Q: The target is the head decoration protein from Eubacteriales: MPLLDTLKYDNLFAGDFDVITEEITIDVSQTIKRGDVLKKTAGKFGRPAAVLITADVVVIASEDITTDGATTVKSIGYKTGWFNQFAMRFGGASTADDNHDILAEKAIYLTKTQKQ

The starting nanobody, numbered sequentially along its chain, is: QVQLVESGGGLVQAGGSLRLACIASGRTSDIKSAAWFRQAPGKEREFVAAINWKIGFTYYGESVKGRFTISRDNAKNTVYLQMNRLKPEDTAVYFCAADKSPNLPRLYYGEADFWGQGTQVTVSS

The two are predicted to dock like this:
């Protein structure tokens, strides 16, 4: 079975919960894909190194972005919503399950299935 | 553990407003989310609205969006449902629910750890 059907469709949103957006600054030296969990450090967003904790400020990346070691990039992050966890990446070796409850406290809801 | 008591139900003319309250007692620190449901005679229970306890994120059923507002007062352990522009089809027993998970999709699908006994709302034409 080819993986192409899932790769051809943007299935990041799993339901119709309100999506609040925020303009964000992407840190240097980042390789980001749409659906990545991003954590704020010193005013800039990047991929987390590990599972999130309650104190983290996070968004979900809205687009693919690569930054070099010198230049930051402006983008849009999703602060809330109902997301397909299979379209996402999490920090370090952590999984959707590891981050599920922390993200739900921030109104970022993960699911394995689309809303019917 | 957690007890939920609804109040504020009653008889109201179409076009009117009503405010329901749901007071939680017991181990209220367990509550991470809350919701309202309703059930008319002979019909299945219908999701009305849900709220994340800590940050106040909300979600509404399509039939009530724009007319009803869910809110909470964490200091009073109370969840409210402000119902405006009421219609005869809003007539139902309204149930408060609360959950130990902050995951609002659970509530949307009708899963909750704690339930109230319900309060009757009747909208006359």
């Amino acid at each position: 079975m080819p993986l192409l059907d899932t790769l051809k469709y943007d299935n990041l949103f799993a339901g119709d919960f309100d999506v609040i957006t925020e303009e964000i600054t992407i840190d240097v030296s980042q390789t980001i894909k749409r659906g990545d969990v991003l954590k704020k450090t010193a005013g800039k967003f990047g991929r987390p190194a590990a599972v999130l904790i309650t104190a983290d400020v996070v968004v979900i990346a809205s687009e693919d972005i690569t930054t070099d070691g010198a230049t930051t990039v402006k983008s849009i992050g999703y602060k809330t919503g109902w997301f397909n966890q299979f379209a996402m990446r999490f920090g370090g070796a952590s999984t959707a399950d590891d981050n599920h409850d922390i993200l739900a406290e921030k109104a970022i809801y993960l699911t394995k299935t689309q809303k019917q | 553990q957690v007890q939920l008591v609804e109040s504020g139900g009653g008889l109201v003319q179409a076009g009117g407003s009503l405010r329901l309250a749901c007071i939680a007692s017991g181990r209220t620190s367990d509550i991470k989310s809350a919701a309202w449901f309703r059930q008319a005679p002979g019909k299945e229970r219908e999701f009305v609205a849900a709220i994340n306890w800590k940050i106040g994120f909300t979600y509404y059923g399509e039939s009530v969006k724009g007319r009803f507002t869910i809110s909470r007062d964490n200091a009073k352990n109370t969840v409210y449902l402000q119902m405006n522009r009421l219609k005869p089809e809003d007539t139902a027993v309204y149930f408060c629910a609360a959950d130990k998970s902050p995951n609002l999709p659970r509530l949307y699908y009708g899963e909750a750890d704690f339930w109230g006994q319900g309060t009757q709302v009747t909208v006359s034409s």

All structures and outcomes here are predictions, untested by experiment.

What does the binder mutation P105->F in CDR3 do?

A: Predicted binding is much weaker. The proline rests against the target's aromatic F17, W82 and Y109, whereas the phenylalanine variant cannot be placed reliably on the target. The larger ring may not fit among them.

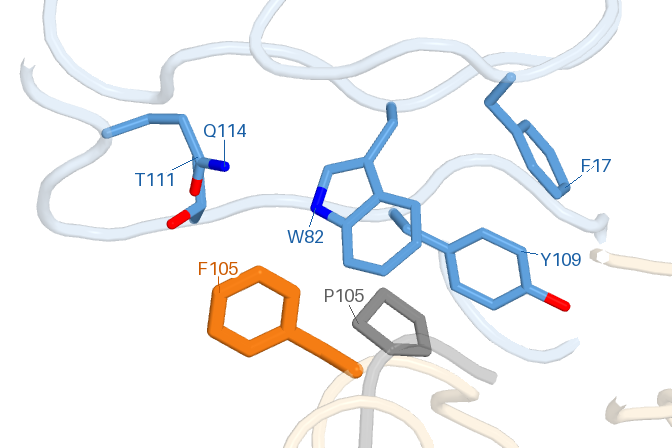
P105->F with target F17, W82 and Y109, showing the old side chain in gray, the new one in orange and target residues in blue. The close-ups each come from a single predicted structure, whose polar contacts are dashed; the text counts only contacts that most of the models share.

Q: What about Y59->R in CDR2?

A: It is inferior by the score to the parent, meaning the best design so far. The tyrosine hydrogen-bonds to target D16 and K115 and lies against D16 and F17. With arginine, no dependable complex emerges. Its positive charge could suit D16, but may repel K115, and the ring beside F17 is gone.

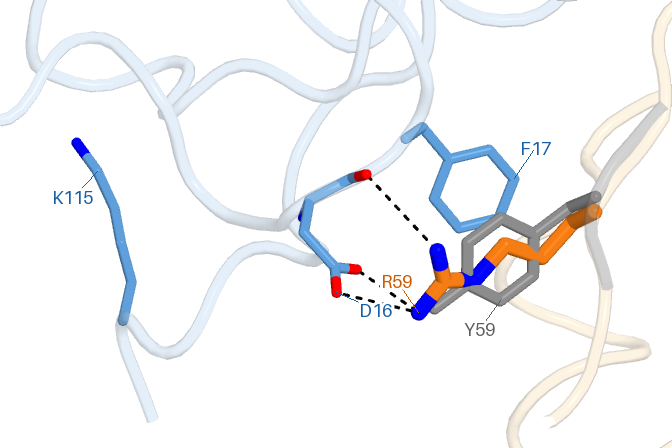
Y59->R beside target D16, F17 and K115.

Q: How does Y109->V in the binder's CDR3 fare?

A: The modelled interface deteriorates. This tyrosine leans on target W82, a strand residue. Valine's contacts are uncertain, but it is probably too short to cover the broad tryptophan ring.

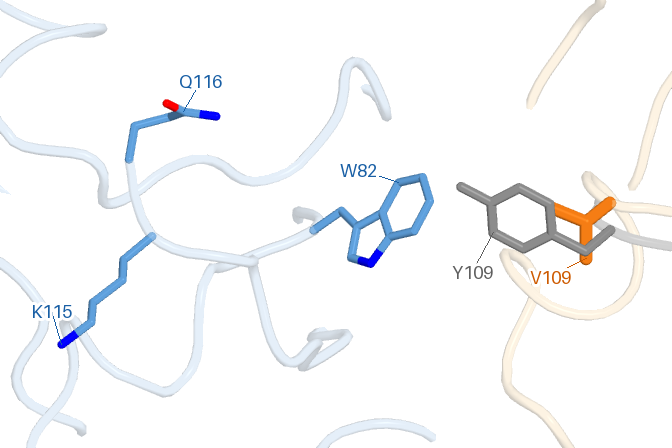
Binder Y109->V with target W82, K115 and Q116.

Q: And Y109->D at the same position?

A: This is also predicted to be harmful, and the binding mode is unresolved. Aspartate offers target W82 little nonpolar surface and is costly to shield from water. Both substitutions suggest that the ring matters.

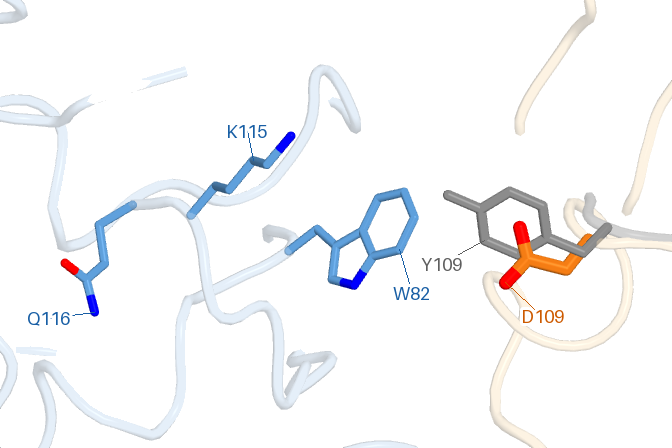
Binder Y109->D near target W82, K115 and Q116.

Q: The next step is N103->I in CDR3. What happens?

A: Predicted binding is weaker. The asparagine sits against H100 on a target helix, while the isoleucine variant finds no convincing placement. A branched, nonpolar side chain may be a poor partner for that polar histidine.

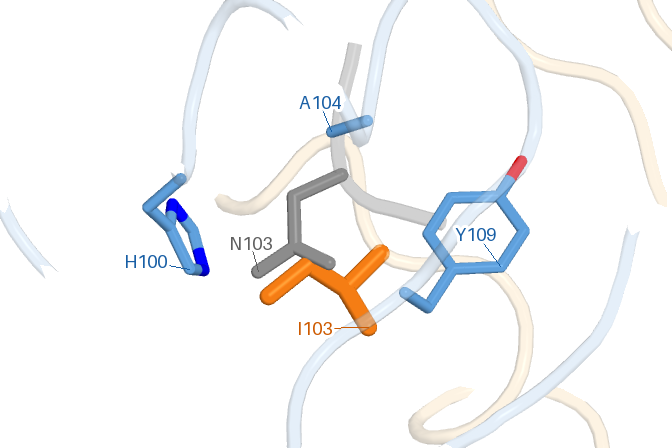
N103->I with target H100, A104 and Y109.

Q: What comes of changing its neighbor, L104->Y?

A: The variant is inferior by the score. Leucine makes nonpolar contact with target F17 and Y109. Where the new tyrosine would sit is unclear, though a longer, flatter side chain might fit those rings less well.

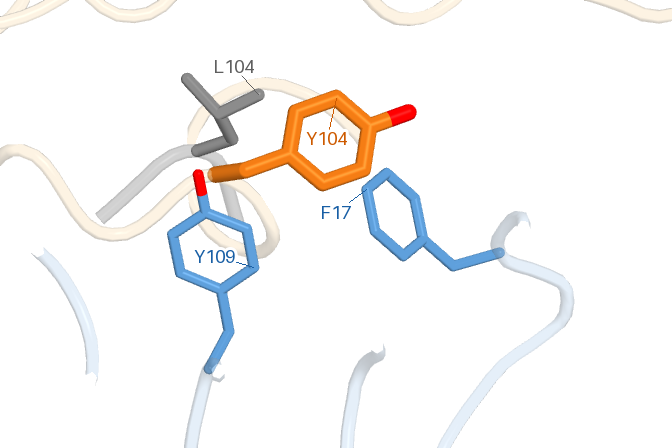
L104->Y alongside target F17 and Y109.

Q: What does N52->W do in CDR2?

A: It is predicted to be harmful. The asparagine only grazes target A104, E105 and Y109, and the variant has no trustworthy bound arrangement. There may be too little room for tryptophan beside the target helix.

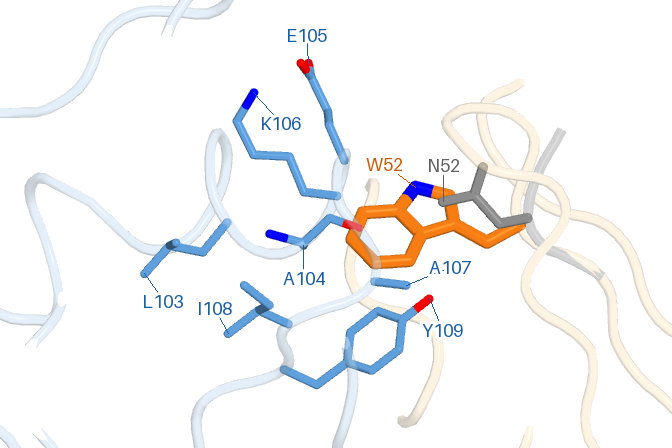
N52->W laid onto the parent's pose, with target A104, E105 and Y109 among the residues drawn.

Q: Back in CDR3, how does P105->G compare?

A: The modelled interface deteriorates, leaving the binder's position in doubt. Glycine removes the ring that meets target F17, W82 and Y109, and probably loosens the loop. Together with the phenylalanine result, this suggests a need for proline's compact, rigid shape.

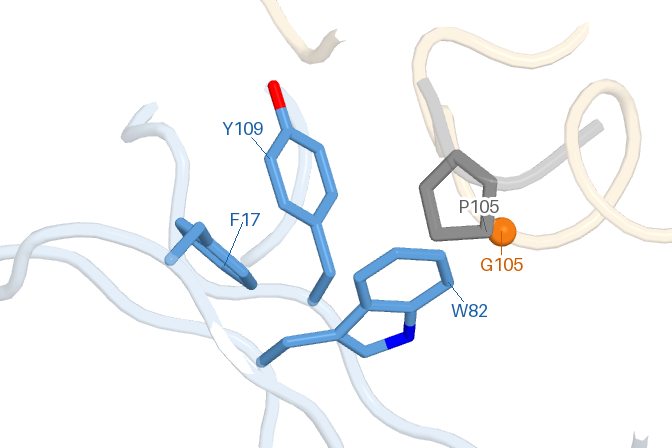
P105->G with target F17, W82 and Y109.

Q: And L104->I in the same loop?

A: Predicted binding is weaker, with no reliable contacts to inspect. Isoleucine matches leucine in size but branches nearer the backbone. Since tyrosine also loses, the fit against target F17 and Y109 seems to depend on shape as well as hydrophobicity.

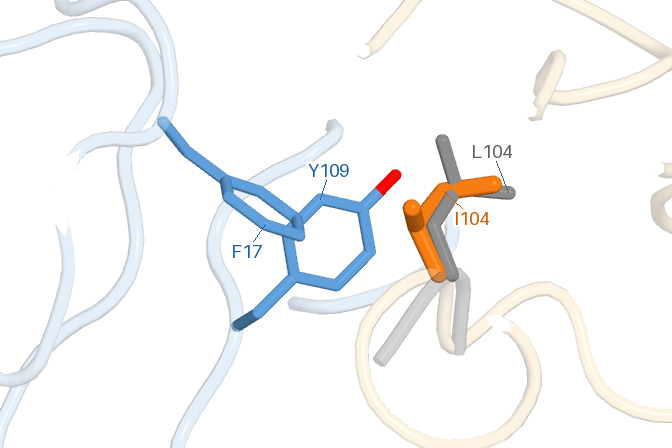
L104->I beside target F17 and Y109.

Q: What is the effect of Y108->R, also in CDR3?

A: It is inferior to the parent by the score. The tyrosine lies against target W82 and K115, and the arginine variant settles into no clear orientation. Losing an aromatic ring while bringing positive charge near a lysine is a plausible cause.

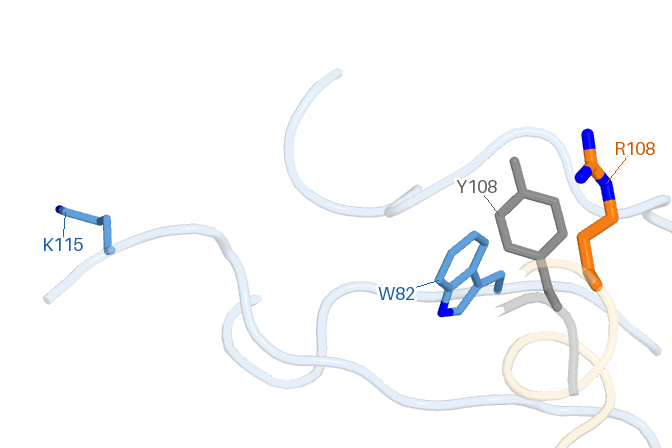
Y108->R with target W82 and K115.

Q: How does the binder respond to Y109->F?

A: The modelled interface improves, and this design becomes the parent. Phenylalanine keeps the contact with target W82 and adds one with T113. Unlike valine and aspartate, it preserves the ring, so the site appears to favor an aromatic group without the hydroxyl.

Elsewhere, binder K54 gains a salt bridge to target E105, binder I55 shifts from target K106 to E105, and binder P102 reaches target D101. Binder F57 loses touch with target D18 and T80.

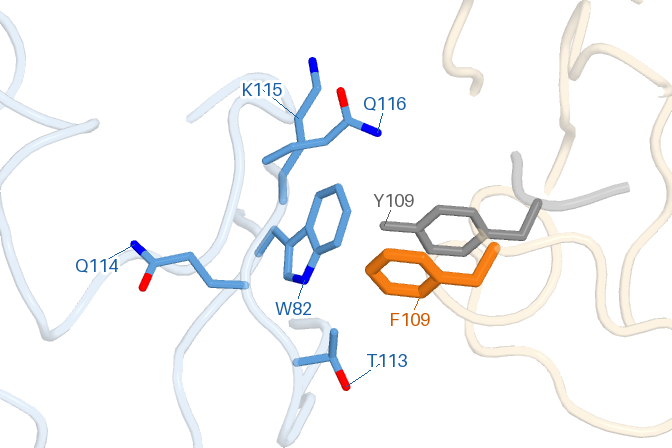
Binder Y109->F with target W82, T113, Q114 and K115.

Q: With F109 carried forward, what does P102->N in CDR3 do?

A: It is predicted to be harmful. In the parent, this proline rests on D101 and A104 of the target helix. The variant's contacts cannot be established, but asparagine may give up both loop stiffness and a nonpolar surface suited to the alanine.

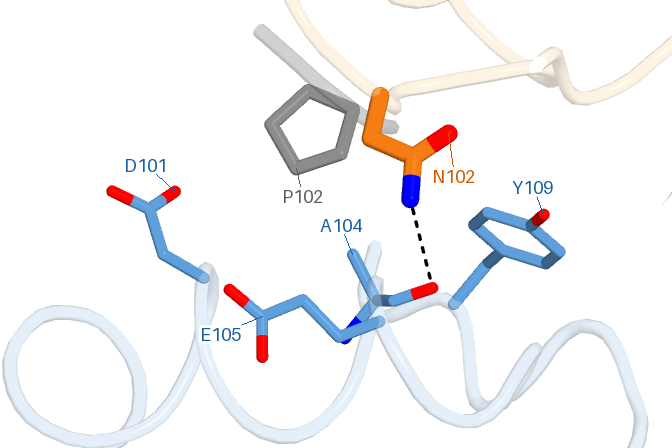
P102->N near target D101, A104 and E105.

Q: What about the adjacent mutation S101->T?

A: Predicted binding is weaker. Serine just brushes target H100, and threonine holds no consistent contact. Binder K54 and I55 let go of target E105, and binder P102 leaves target D101, while binder F57 regains target D18 and T80. The added methyl group may act indirectly, by shifting the loop.

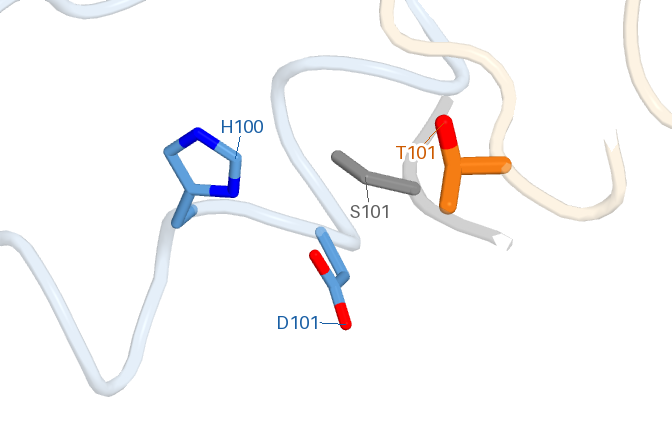
S101->T with target H100 and D101.

Q: How does I55->M in CDR2 turn out?

A: It is far superior by the score, and M55 joins F109 in the parent. Isoleucine lies against target E105 and A107, whereas methionine only skims E105, so its own contacts do not explain the gain.

New hydrogen bonds link binder N52 to target E105 and binder S101 to target D101, and binder N103 now meets target Y109. Meanwhile, binder K54 loses its salt bridge, and binder F57 parts from target F17 and Y109. A flexible, unbranched side chain may let the loops settle better against the helix.

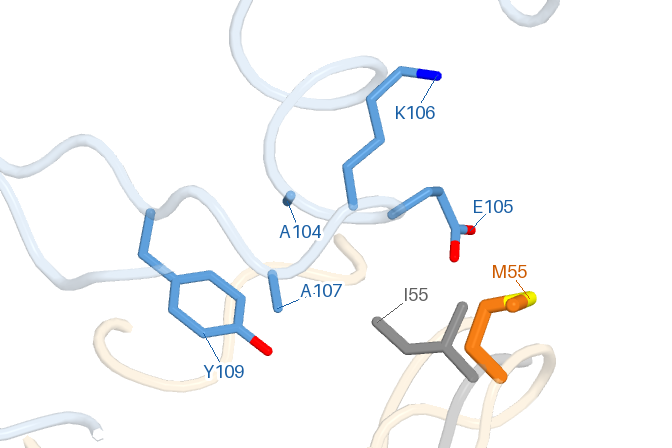
I55->M with target E105, K106 and A107.

Q: On that parent, what follows from N103->G in CDR3?

A: The modelled interface deteriorates sharply. Here the asparagine hydrogen-bonds to target H100 and the backbone of target L110, while resting against target H100 and Y109. Glycine has no side chain to do this, and no credible complex results. As with isoleucine, the missing amide is a likely reason.

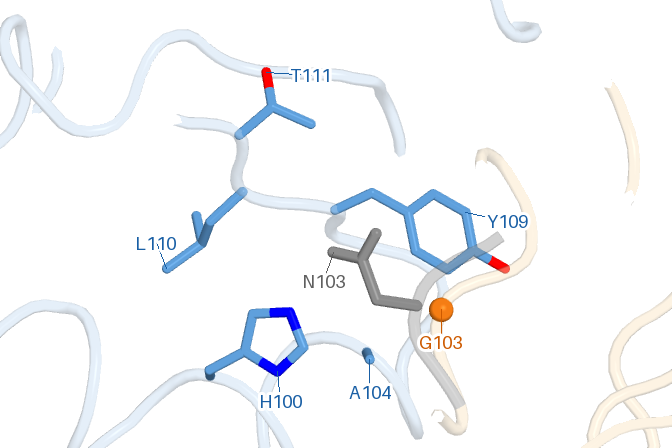
N103->G with target H100, Y109 and L110.

Q: And N52->D in CDR2?

A: Predicted binding is much stronger, and the mutation is kept. The asparagine hydrogen-bonds to target E105, yet aspartate makes no lasting target contact, so the contacts leave this gain unexplained. Unlike tryptophan, aspartate preserves the original size, and it might favor a useful CDR2 conformation.

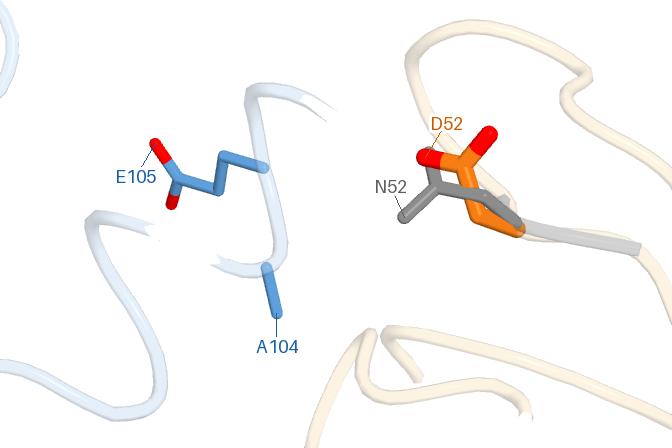
N52->D beside target A104 and E105.

Q: Which design is best overall?

A: The nanobody carrying N52->D, I55->M and Y109->F is far superior to the start by the score, and its interface is modelled with confidence. Its sequence is: QVQLVESGGGLVQAGGSLRLACIASGRTSDIKSAAWFRQAPGKEREFVAAIDWKMGFTYYGESVKGRFTISRDNAKNTVYLQMNRLKPEDTAVYFCAADKSPNLPRLYFGEADFWGQGTQVTVSS

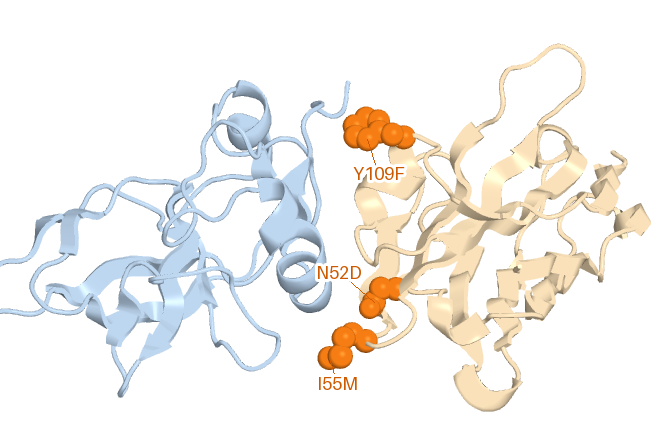
The whole final complex, with the target in pale blue, the binder in pale orange and the side chains from N52->D, I55->M and Y109->F as orange spheres.

Q: What does this target want from a binder?

A: The predictions favor a closely fitted, nonpolar CDR3 surface over target W82 and Y109. On the binder, that means leucine at 104, proline at 105, tyrosine at 108 and phenylalanine at 109, which in the final design also reaches target T111, T113 and Q114.

Along the target helix, they favor binder P102 against D101, A104 and E105, flanked by small hydrogen-bonding residues: binder S101 for target D101, and binder N103 for target H100 and the L110 backbone.

In CDR2, Y59 supplies a ring and hydrogen bonds to target D16 and K115, while F57 covers target K106 and A107. Aspartate at binder 52 and methionine at 55 are favored despite little direct contact.

The predictions disfavor large aromatics at binder 52, 104 and 105, arginine at 59 and 108, and branching near the backbone at 101, 103 and 104. They also argue against giving up the prolines at 102 and 105, the amide at 103 or the aromatic ring at 109.